Q: What is the target, and where does the binder sit?

A: The target is 5-formyltetrahydrofolate cyclo-ligase, an enzyme of folate metabolism. The site is an acidic patch of strands and loops, running roughly from Ile82 to Glu112. All structures and binding effects described here are computational predictions, not measurements.

Q: The target sequence is: MDSDTAAHRKRALRAELSERRQNLTSTERQAATAGFTRQLVDLATDLSARSIACYLSTTIEPNTRPFLNWAREHGLRVLLPISREDGLLDWTTGDGETETEGLFGMPEAVGELLGPIAINDVDLILVPAAAVDATGMRMGWGRGYFDKILGSMEKCPPVYAVLYDGEVVDEVPRERHDRPVDGAVTPTRIVQFT

The starting binder, 90 residues long, is: SIKALIKIVKALIKALHKAIEALMDQFDGDDDEYQAMMAEPDDAPPGGGSGSDRERRRRNRRLVRRIKALQRIIRVLRKILVRLVKLAKQ

Predicted complex (target, then binder):
């Protein structure tokens, strides 16, 4: 009963948030991108990050690409995910420009594969999410790739979700235990959770 | 040229992805069943069950095997793409 209700609430919330993202104007997307870039630069700087894992954004995701360019220009090591059929993520640093569709049609960087354990060497992990609540629980869009990686790490660096201001919600519907994120980055702020 | 080969490989990956999407659209079941079948080894024996449900699962398994075969080709093409990009920078 409760799990069926949570699944229903998740679908409703995803549909609402997806519609909001699709309705953003070009001007709103550009302003949000500038905000994300400022906040992510501030976060990486505040943490003295030298190596990060981050996602390569699609058109509907918060645009991380200007931040990734900044990170590379300032000597940060940037790991980008490569989808595998077994549900794990591989990693690559790429060349900063070459992309192709991965296993599920999402953009992925082209570069040598570093292996799944490369994530253990980063100082900061930036993950996509549809929503996050004040306890740090996030609701994703996909197949749980980040949840598997985060759940398997013995020592996990700070993990921040990247999303729009309206996607920091009161409560994320839960179906099982996931590892909470340490904070969120929106176009306007960095939020830390307990 | 190497740059022309890069464009061809990227176009092949796009075409294979479209074929995978068409196969996924034919899958008869929910996402949990799809994920379970994707996790099975390629030579897993058929499960038990009754007539029409057994036929449905057999069709689904054929779809999943074809999807996995296309994914293996994409992995090879991505390895080729990595090499081509490295060569283009020499």
């Amino acid at each position: 009963m409760d799990s069926d209700t949570a699944a229903h609430r998740k679908r409703a919330l995803r549909a609402e948030l997806s519609e909001r993202r699709q309705n953003l104007t070009s001007t709103e997307r550009q302003a949000a991108t500038a905000g994300f870039t400022r906040q992510l630069v501030d976060l990486a700087t505040d943490l003295s990050a030298r190596s990060i894992a981050c996602y390569l954004s699609t058109t509907i995701e918060p645009n991380t690409r200007p931040f990734l360019n900044w990170a590379r220009e300032h000597g940060l090591r940037v790991l980008l995910p490569i989808s595998r059929e077994d549900g794990l993520l591989d990693w690559t640093t790429g060349d900063g420009e070459t992309e192709t569709e991965g296993l599920f049609g999402m953009p992925e960087a082209v570069g040598e594969l570093l292996g799944p354990i490369a994530i253990n060497d980063v100082d900061l992990i930036l993950v996509p999410a549809a929503a996050v609540d004040a306890t740090g629980m996030r609701m994703g869009w996909g197949r749980g790739y980040f949840d598997k990686i985060l759940g398997s790490m013995e020592k996990c660096p700070p993990v921040y979700a990247v999303l729009y201001d309206g996607e920091v919600v009161d409560e994320v519907p839960r179906e099982r235990h996931d590892r909470p994120v340490d904070g969120a980055v929106t176009p306007t702020r960095i939020v830390q959770f307990t | 040229s190497i740059k022309a080969l890069i464009k061809i490989v990227k176009a092949l990956i796009k075409a294979l992805h479209k074929a995978i999407e068409a196969l996924m659209d034919q899958f008869d079941g929910d996402d949990d069943e799809y994920q379970a079948m994707m996790a099975e080894p390629d030579d897993a024996p058929p499960g038990g069950g009754s007539g029409s449900d057994r036929e449905r699962r057999r069709r689904n398994r054929r779809l999943v095997r074809r999807i996995k075969a296309l994914q293996r080709i994409i992995r090879v093409l991505r390895k080729i793409l990595v090499r081509l990009v490295k060569l283009a920078k020499q």

How do they meet?

A: The binder's first helix lies along target residues Glu99 to Gly105. Its third helix offers basic side chains to the target's Glu85, Asp95, Glu108 and Glu112, and nonpolar ones to Thr98, Thr100 and Val110. Each variant is compared with its parent, the best design up to that point.

Q: What is the verdict on Arg78Lys, in the third helix?

A: Favourable; predicted binding goes up. Arg78 touches the target's Ile82, hydrogen-bonds to the Ala109 backbone and forms a salt bridge with Glu108. Lysine keeps only the bridge. The pose also shifts, letting binder Glu21 hydrogen-bond to the target's Phe104 backbone, so the gain may come from repositioning. This variant becomes the parent.

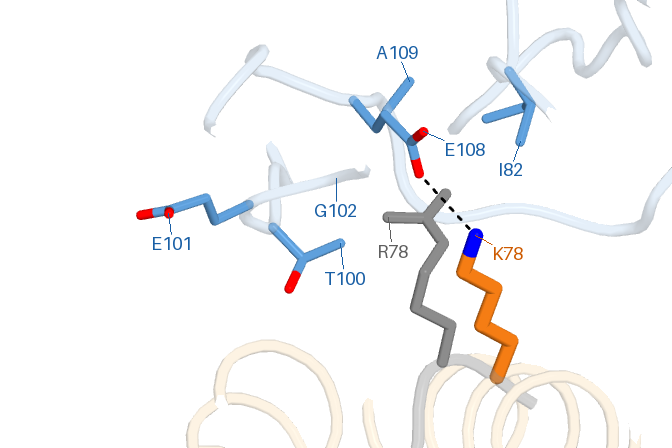
Arg78Lys near target Ile82, Glu108 and Ala109, with the old side chain gray, the new one orange and target residues blue. Here and below, any dashes link polar atoms that lie close in one sampled model; the discussion ignores those that don't recur across predictions.

Q: Is Gln71Tyr, in the same helix, better, worse or a tie?

A: Better, as modelled. In the parent, Gln71 touches and hydrogen-bonds to the target's Glu85. Tyrosine gives up the bond but rests against that residue, perhaps benefiting from its broad ring. Binder Ile20 and Met24 also gain contact with target Leu103. Tyr71 is carried forward.

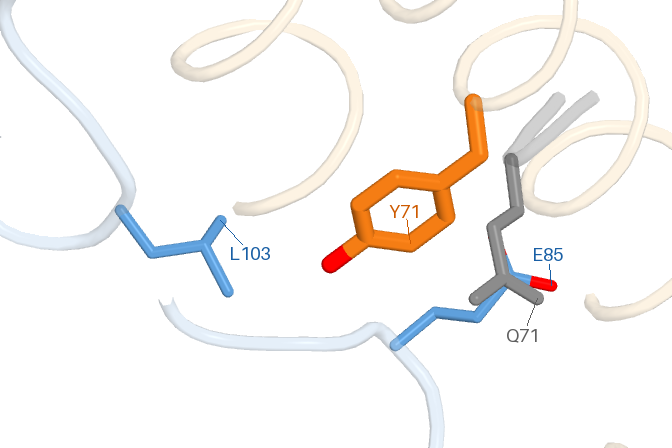
Gln71Tyr with target Glu85 and Leu103.

Q: A colleague thinks Tyr71Lys binds more poorly than the parent. Is that so?

A: Yes, the prediction agrees. Lysine still touches the target's Glu85 but forms no salt bridge, and binder Val85 loses target Thr98. A flexible chain seems a poorer fit here than the ring, despite its complementary charge. Tyr71 stays.

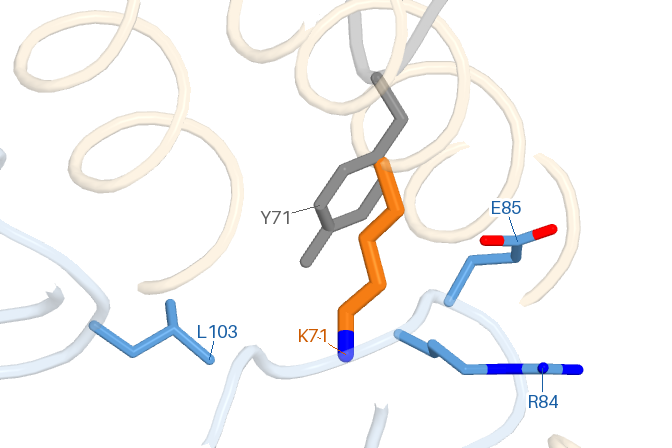
Tyr71Lys with target Arg84, Glu85 and Leu103.

Q: With His17Trp, Met24Phe, Met38Lys and Tyr71Asn together, would the binder hold more firmly?

A: No, it is predicted to hold far less firmly. In the first helix, Trp17 keeps histidine's contacts with target Glu101 to Leu103, while Phe24 keeps Leu103 but loses Phe104. Lys38, in the second helix, adds target Asp86 to Glu85, and Asn71 still touches Glu85. These modest changes do not explain so large a drop, and no single substitution can be blamed. None is kept.

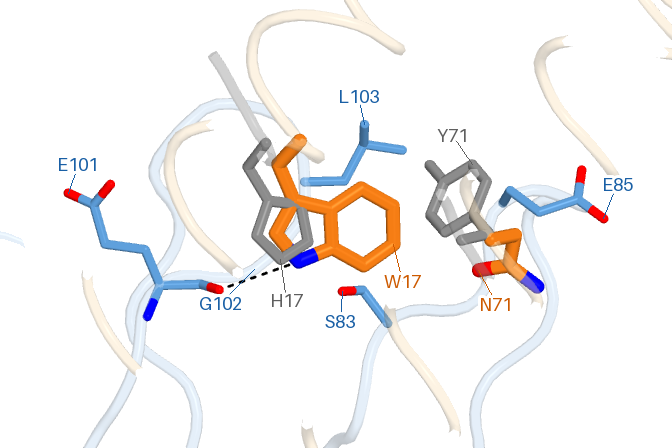
His17Trp and Tyr71Asn with target Glu85, Glu101, Gly102 and Leu103.

Q: Does Asp32Glu improve, impair or maintain binding?

A: It likely maintains it. Neither acid makes lasting contact with the target from this second-helix position. The parent is unchanged.

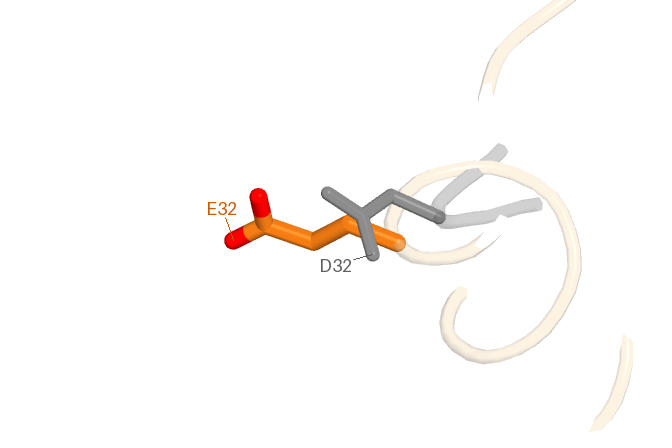
Asp32Glu, with no target residue near enough to show.

Q: How would you judge Lys78Pro?

A: Very unfavourable; predicted binding falls steeply. The salt bridge to the target's Glu108 disappears, and proline makes no stable contact in its place. Lacking a backbone NH, it may also distort the third helix. Lys78 stays.

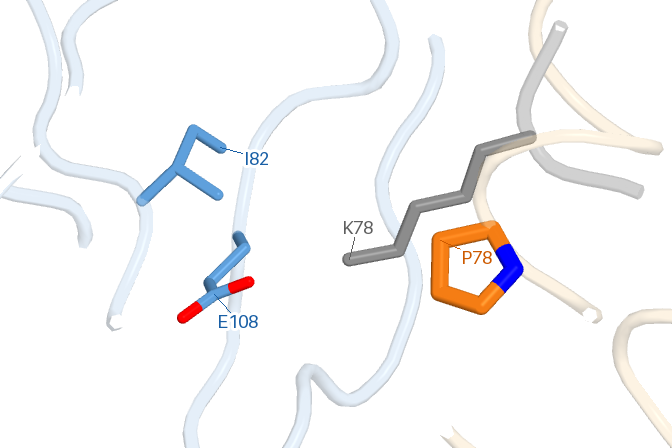
Lys78Pro with target Ile82 and Glu108.

Q: And Lys14His, in the first helix: better, worse or a tie?

A: Worse, in the prediction. Lys14 lies against the target's Glu101 and pairs with its charge. Histidine, shorter and mostly neutral, offers only a hydrogen bond, and binder Glu21 loses its bond to the Phe104 backbone. The lost salt bridge is a plausible cause. Lys14 stays.

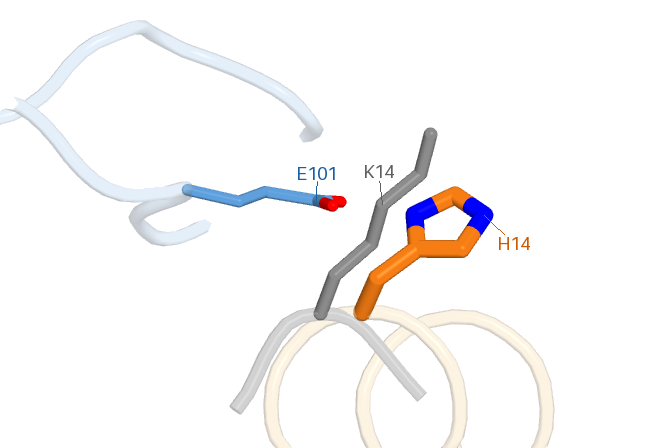
Lys14His with target Glu101.

Q: Is it true that combining Lys10Ile, His17Asn, Gln35Tyr and Arg57Glu weakens binding?

A: No, the variant is predicted to bind more strongly. Position 10 trades a hydrogen bond to the target's Glu99 backbone for nonpolar contact with Thr100. Asn17 preserves histidine's bond to the Glu101 backbone and its contacts with Gly102 and Leu103. Tyr35 settles against target Asp86 and Gly87, which glutamine only grazes, while position 57 stays clear of the target. Binder Lys18 also gains a salt bridge to Glu101. The credit cannot be divided, and all four substitutions enter the parent.

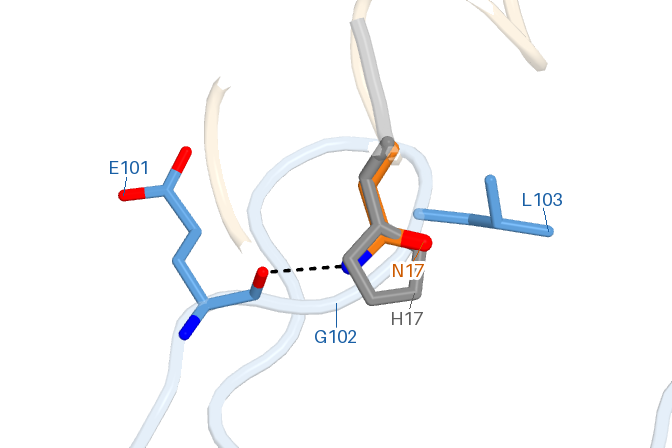
His17Asn with target Glu101, Gly102 and Leu103.

Q: Would Asn17His, Glu21Met, Val82Asn and Val85Ile tighten the grip?

A: No, the modelled grip is much looser. His17 matches asparagine's contacts. Met21 still touches target Phe104 but loses Leu103 and the backbone hydrogen bond. Asn82 swaps valine's fit against Gly111 and Glu112 for a bond to the Gly111 backbone, and Ile85 adds Val110 to Thr98. Binder Lys18 also loses its bridge. The losses plausibly outweigh the gains, though no substitution is isolated. The parent stands.

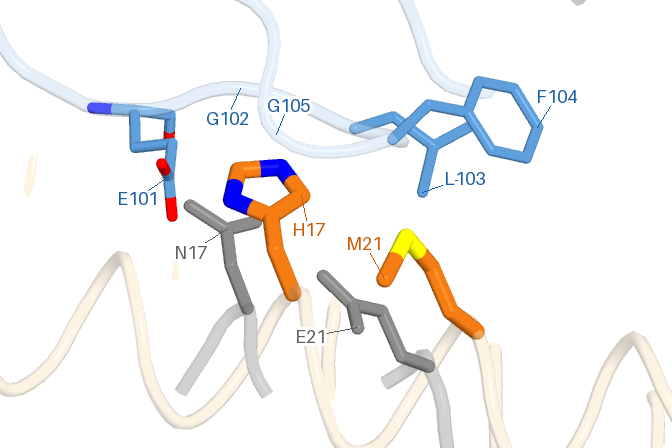
Asn17His and Glu21Met with target residues Glu101 to Gly105.

Q: What do you estimate for Asp32Glu on this newer parent?

A: It likely maintains binding here too. Position 32 has no steady partner on the target with either side chain, and Asp32 stays.

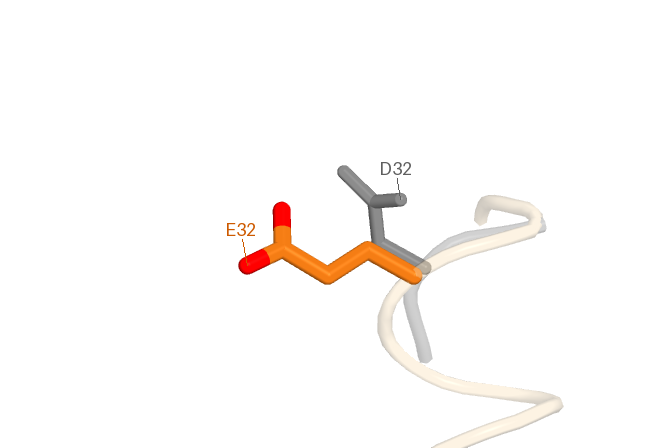
Asp32Glu, with no target residue within drawing distance.

Q: What is the verdict on the reversal, Lys78Arg?

A: Neutral; predicted binding is flat. Arginine regains the target's Ile82 and the Ala109 backbone but loses the bridge to Glu108, apparently an even trade. The earlier advantage of lysine thus seems to depend on the surrounding design. Lys78 remains.

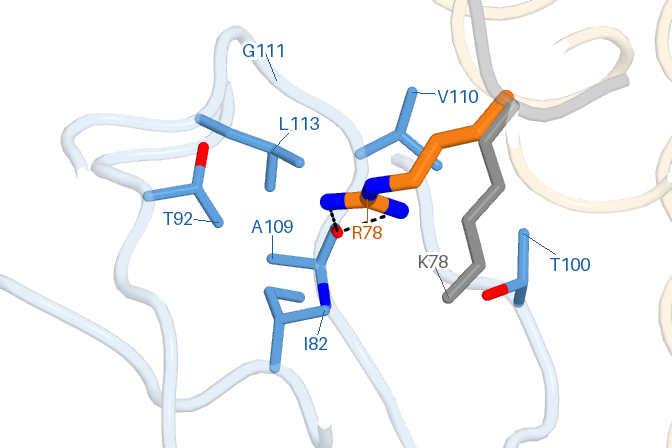
Lys78Arg with target Ile82, Ala109 and Val110.

Q: How would you tag Ile10Ala, Glu21Ala, Met38Ala and Tyr71Arg together?

A: Far worse, by prediction. Ala10 only brushes the target's Thr100, and Ala38 scarcely reaches Glu85. Ala21 keeps Phe104 but loses Leu103 and the backbone hydrogen bond. Arg71 touches Glu85 without forming a salt bridge. Shortening several side chains probably thins the interface, though their shares are unknown. None is kept.

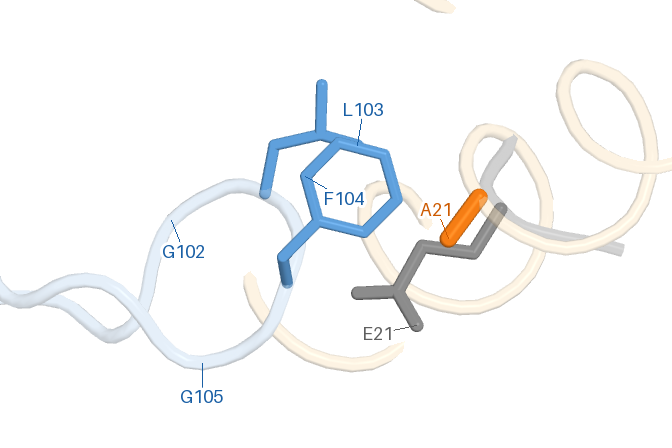
Glu21Ala with target residues Gly102 to Gly105.

Q: My colleague expects Asp25Glu to bind more poorly. Do you agree?

A: No, computed binding is comparable. This first-helix position has no persistent target contact before or after, and its charge is the same. Asp25 stays.

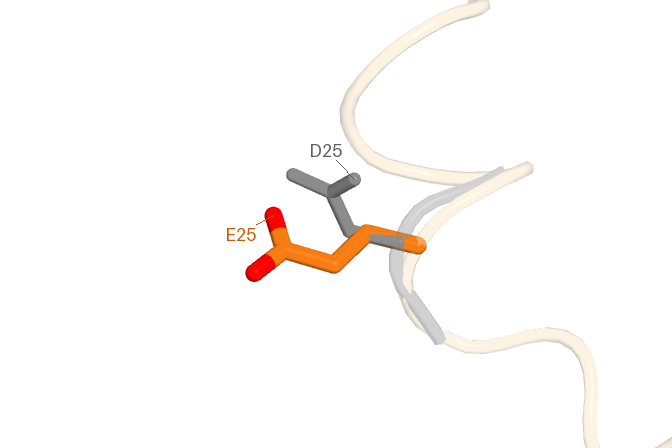
Asp25Glu, with no target residue close enough to appear.

Q: Would Leu81Asp, in the third helix, hold the target more firmly?

A: No, far less firmly in the prediction. Leu81 rests against the target's Val110. With aspartate, the binder has no reliable placement, so its new contacts cannot be described. A negative charge beside a nonpolar residue, on an already acidic surface, is probably costly. Leu81 stays.

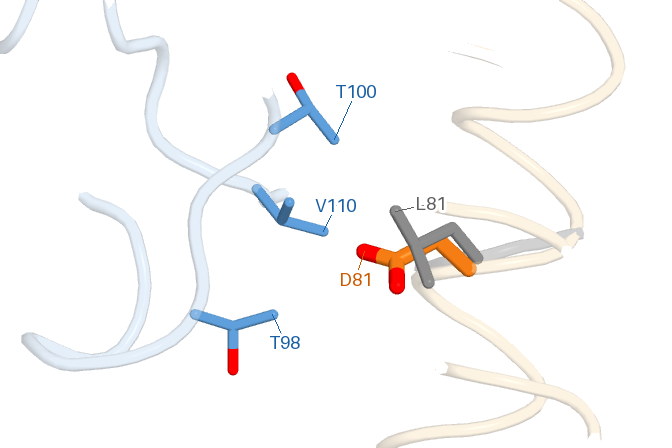
Leu81Asp laid onto the parent's pose, with target Thr98, Thr100 and Val110.

Q: Do Tyr71Ser, Leu81Tyr, Val85Asn and Lys89Arg improve, impair or maintain binding?

A: Together they likely impair it. Ser71 replaces the ring's contact with a hydrogen bond to target Glu85. Tyr81 keeps Val110, adds Thr98 and Gly111, and hydrogen-bonds to Asp95 and Thr98. However, Asn85 leaves Thr98 and only skims Asp95, Arg89 moves its salt bridge from Asp95 to Glu97, and binder Arg75 loses its bridge to Glu85. The new hydrogen bonds apparently fail to compensate. The parent stands.

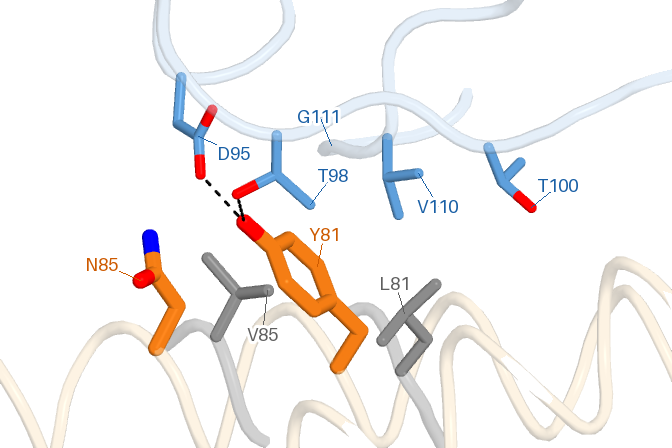
Leu81Tyr and Val85Asn with target Asp95, Thr98, Val110 and Gly111.

Q: How would you judge Glu21Asp, Met24Gly, Leu81Met and Lys89Arg?

A: Very unfavourable; predicted binding drops sharply. Asp21 and Gly24 both lose hold of the target, giving up their contacts around Leu103 and Phe104, and glycine may also loosen the helix. Met81 adds Thr100 to Val110, while Arg89 touches Asp95 without the salt bridge. Binder Lys14 loses its bridge too. A weakened first-helix contact is a plausible cause, but not an isolated one. None is kept.

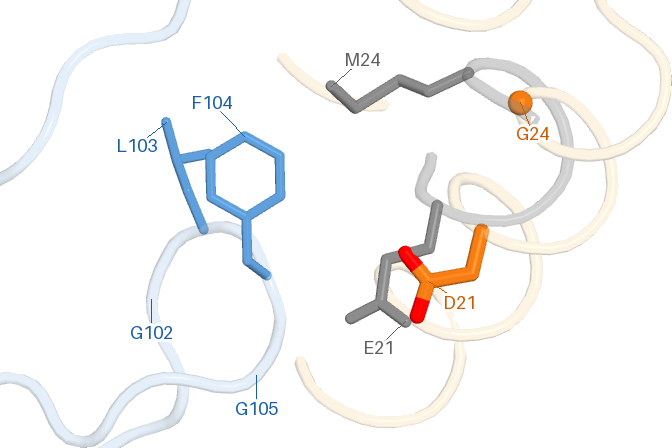
Glu21Asp and Met24Gly with target residues Gly102 to Gly105.

Q: Is Leu81Ser better, worse or a tie?

A: A predicted tie. Serine hardly reaches the target's Val110, so leucine's contact appears dispensable. That suggests the trouble with aspartate is its charge more than the missing bulk. Leu81 remains.

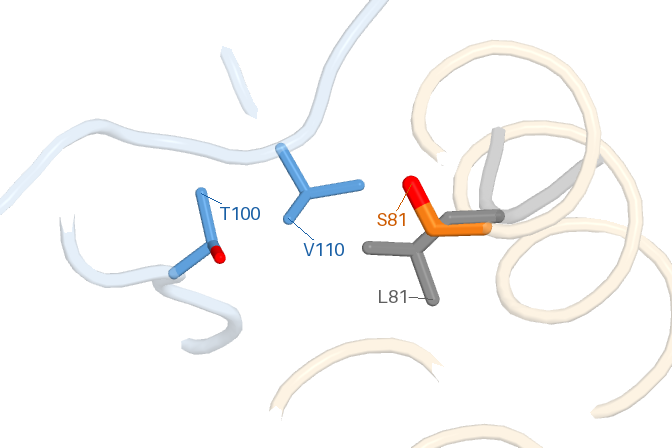
Leu81Ser with target Thr100 and Val110.

Q: Is my colleague right to think Ser50Thr binds more poorly?

A: No, predicted binding is similar. Position 50 lies in a binder loop, where neither residue engages the target steadily. Ser50 stays.

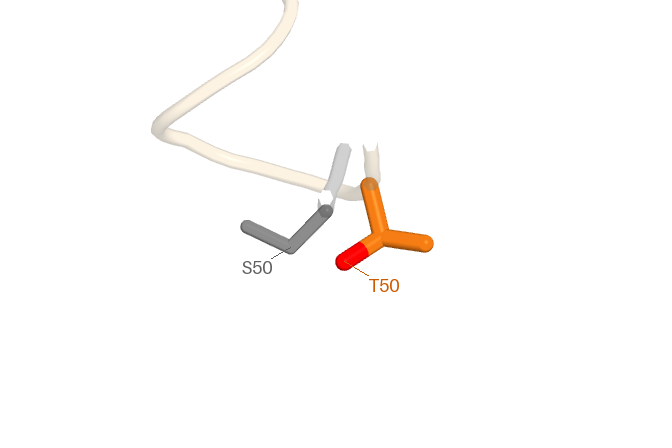
Ser50Thr, with no target residue nearby to draw.

Q: Which design is best overall?

A: The one carrying Lys10Ile, His17Asn, Gln35Tyr, Arg57Glu, Gln71Tyr and Arg78Lys. It is predicted to bind far better than the start, with a confidently modelled interface.

Its sequence is: SIKALIKIVIALIKALNKAIEALMDQFDGDDDEYYAMMAEPDDAPPGGGSGSDRERERRNRRLVRRIKALYRIIRVLKKILVRLVKLAKQ

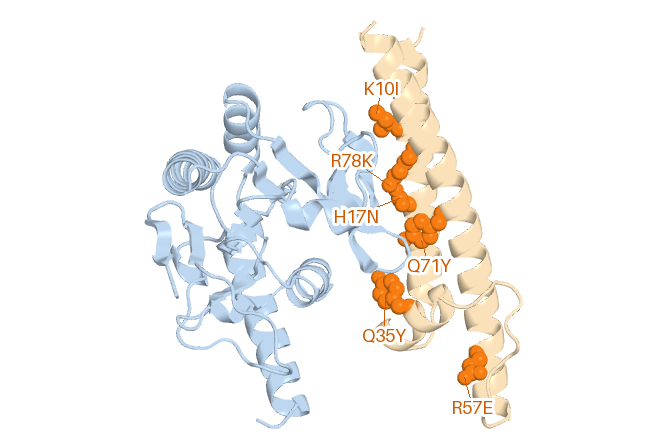
The final complex, with the target pale blue, the binder pale orange and side chains that differ from the start as orange spheres.

Q: What does this target want from a binder?

A: The predictions favor positive side chains facing its acids. Single substitutions support lysine at binder position 14, against Glu101, and lysine or arginine at 78, near Glu108. Binder Lys18, Arg75, Lys86 and Lys89 also form modelled salt bridges, though none is tested alone. At 71, tyrosine against target Glu85 is preferred to glutamine or lysine.

Along the target's Thr100 to Phe104, the best design uses nonpolar residues at 10, 13, 20 and 24, with Asn17 and Glu21 bonding to the backbone. Binder Tyr35 and Met38 cover the Glu85 loop, and Val82 and Val85 meet Gly111 and Thr98. Evidence for these comes from contacts and combined substitutions, so it is less certain.

The predictions argue against proline at 78, histidine at 14 and aspartate at 81, although serine is tolerated there. Every combination that replaces Glu21 also fares much worse. Conservative changes at 25, 32 and 50, which lack steady target contact, make little predicted difference.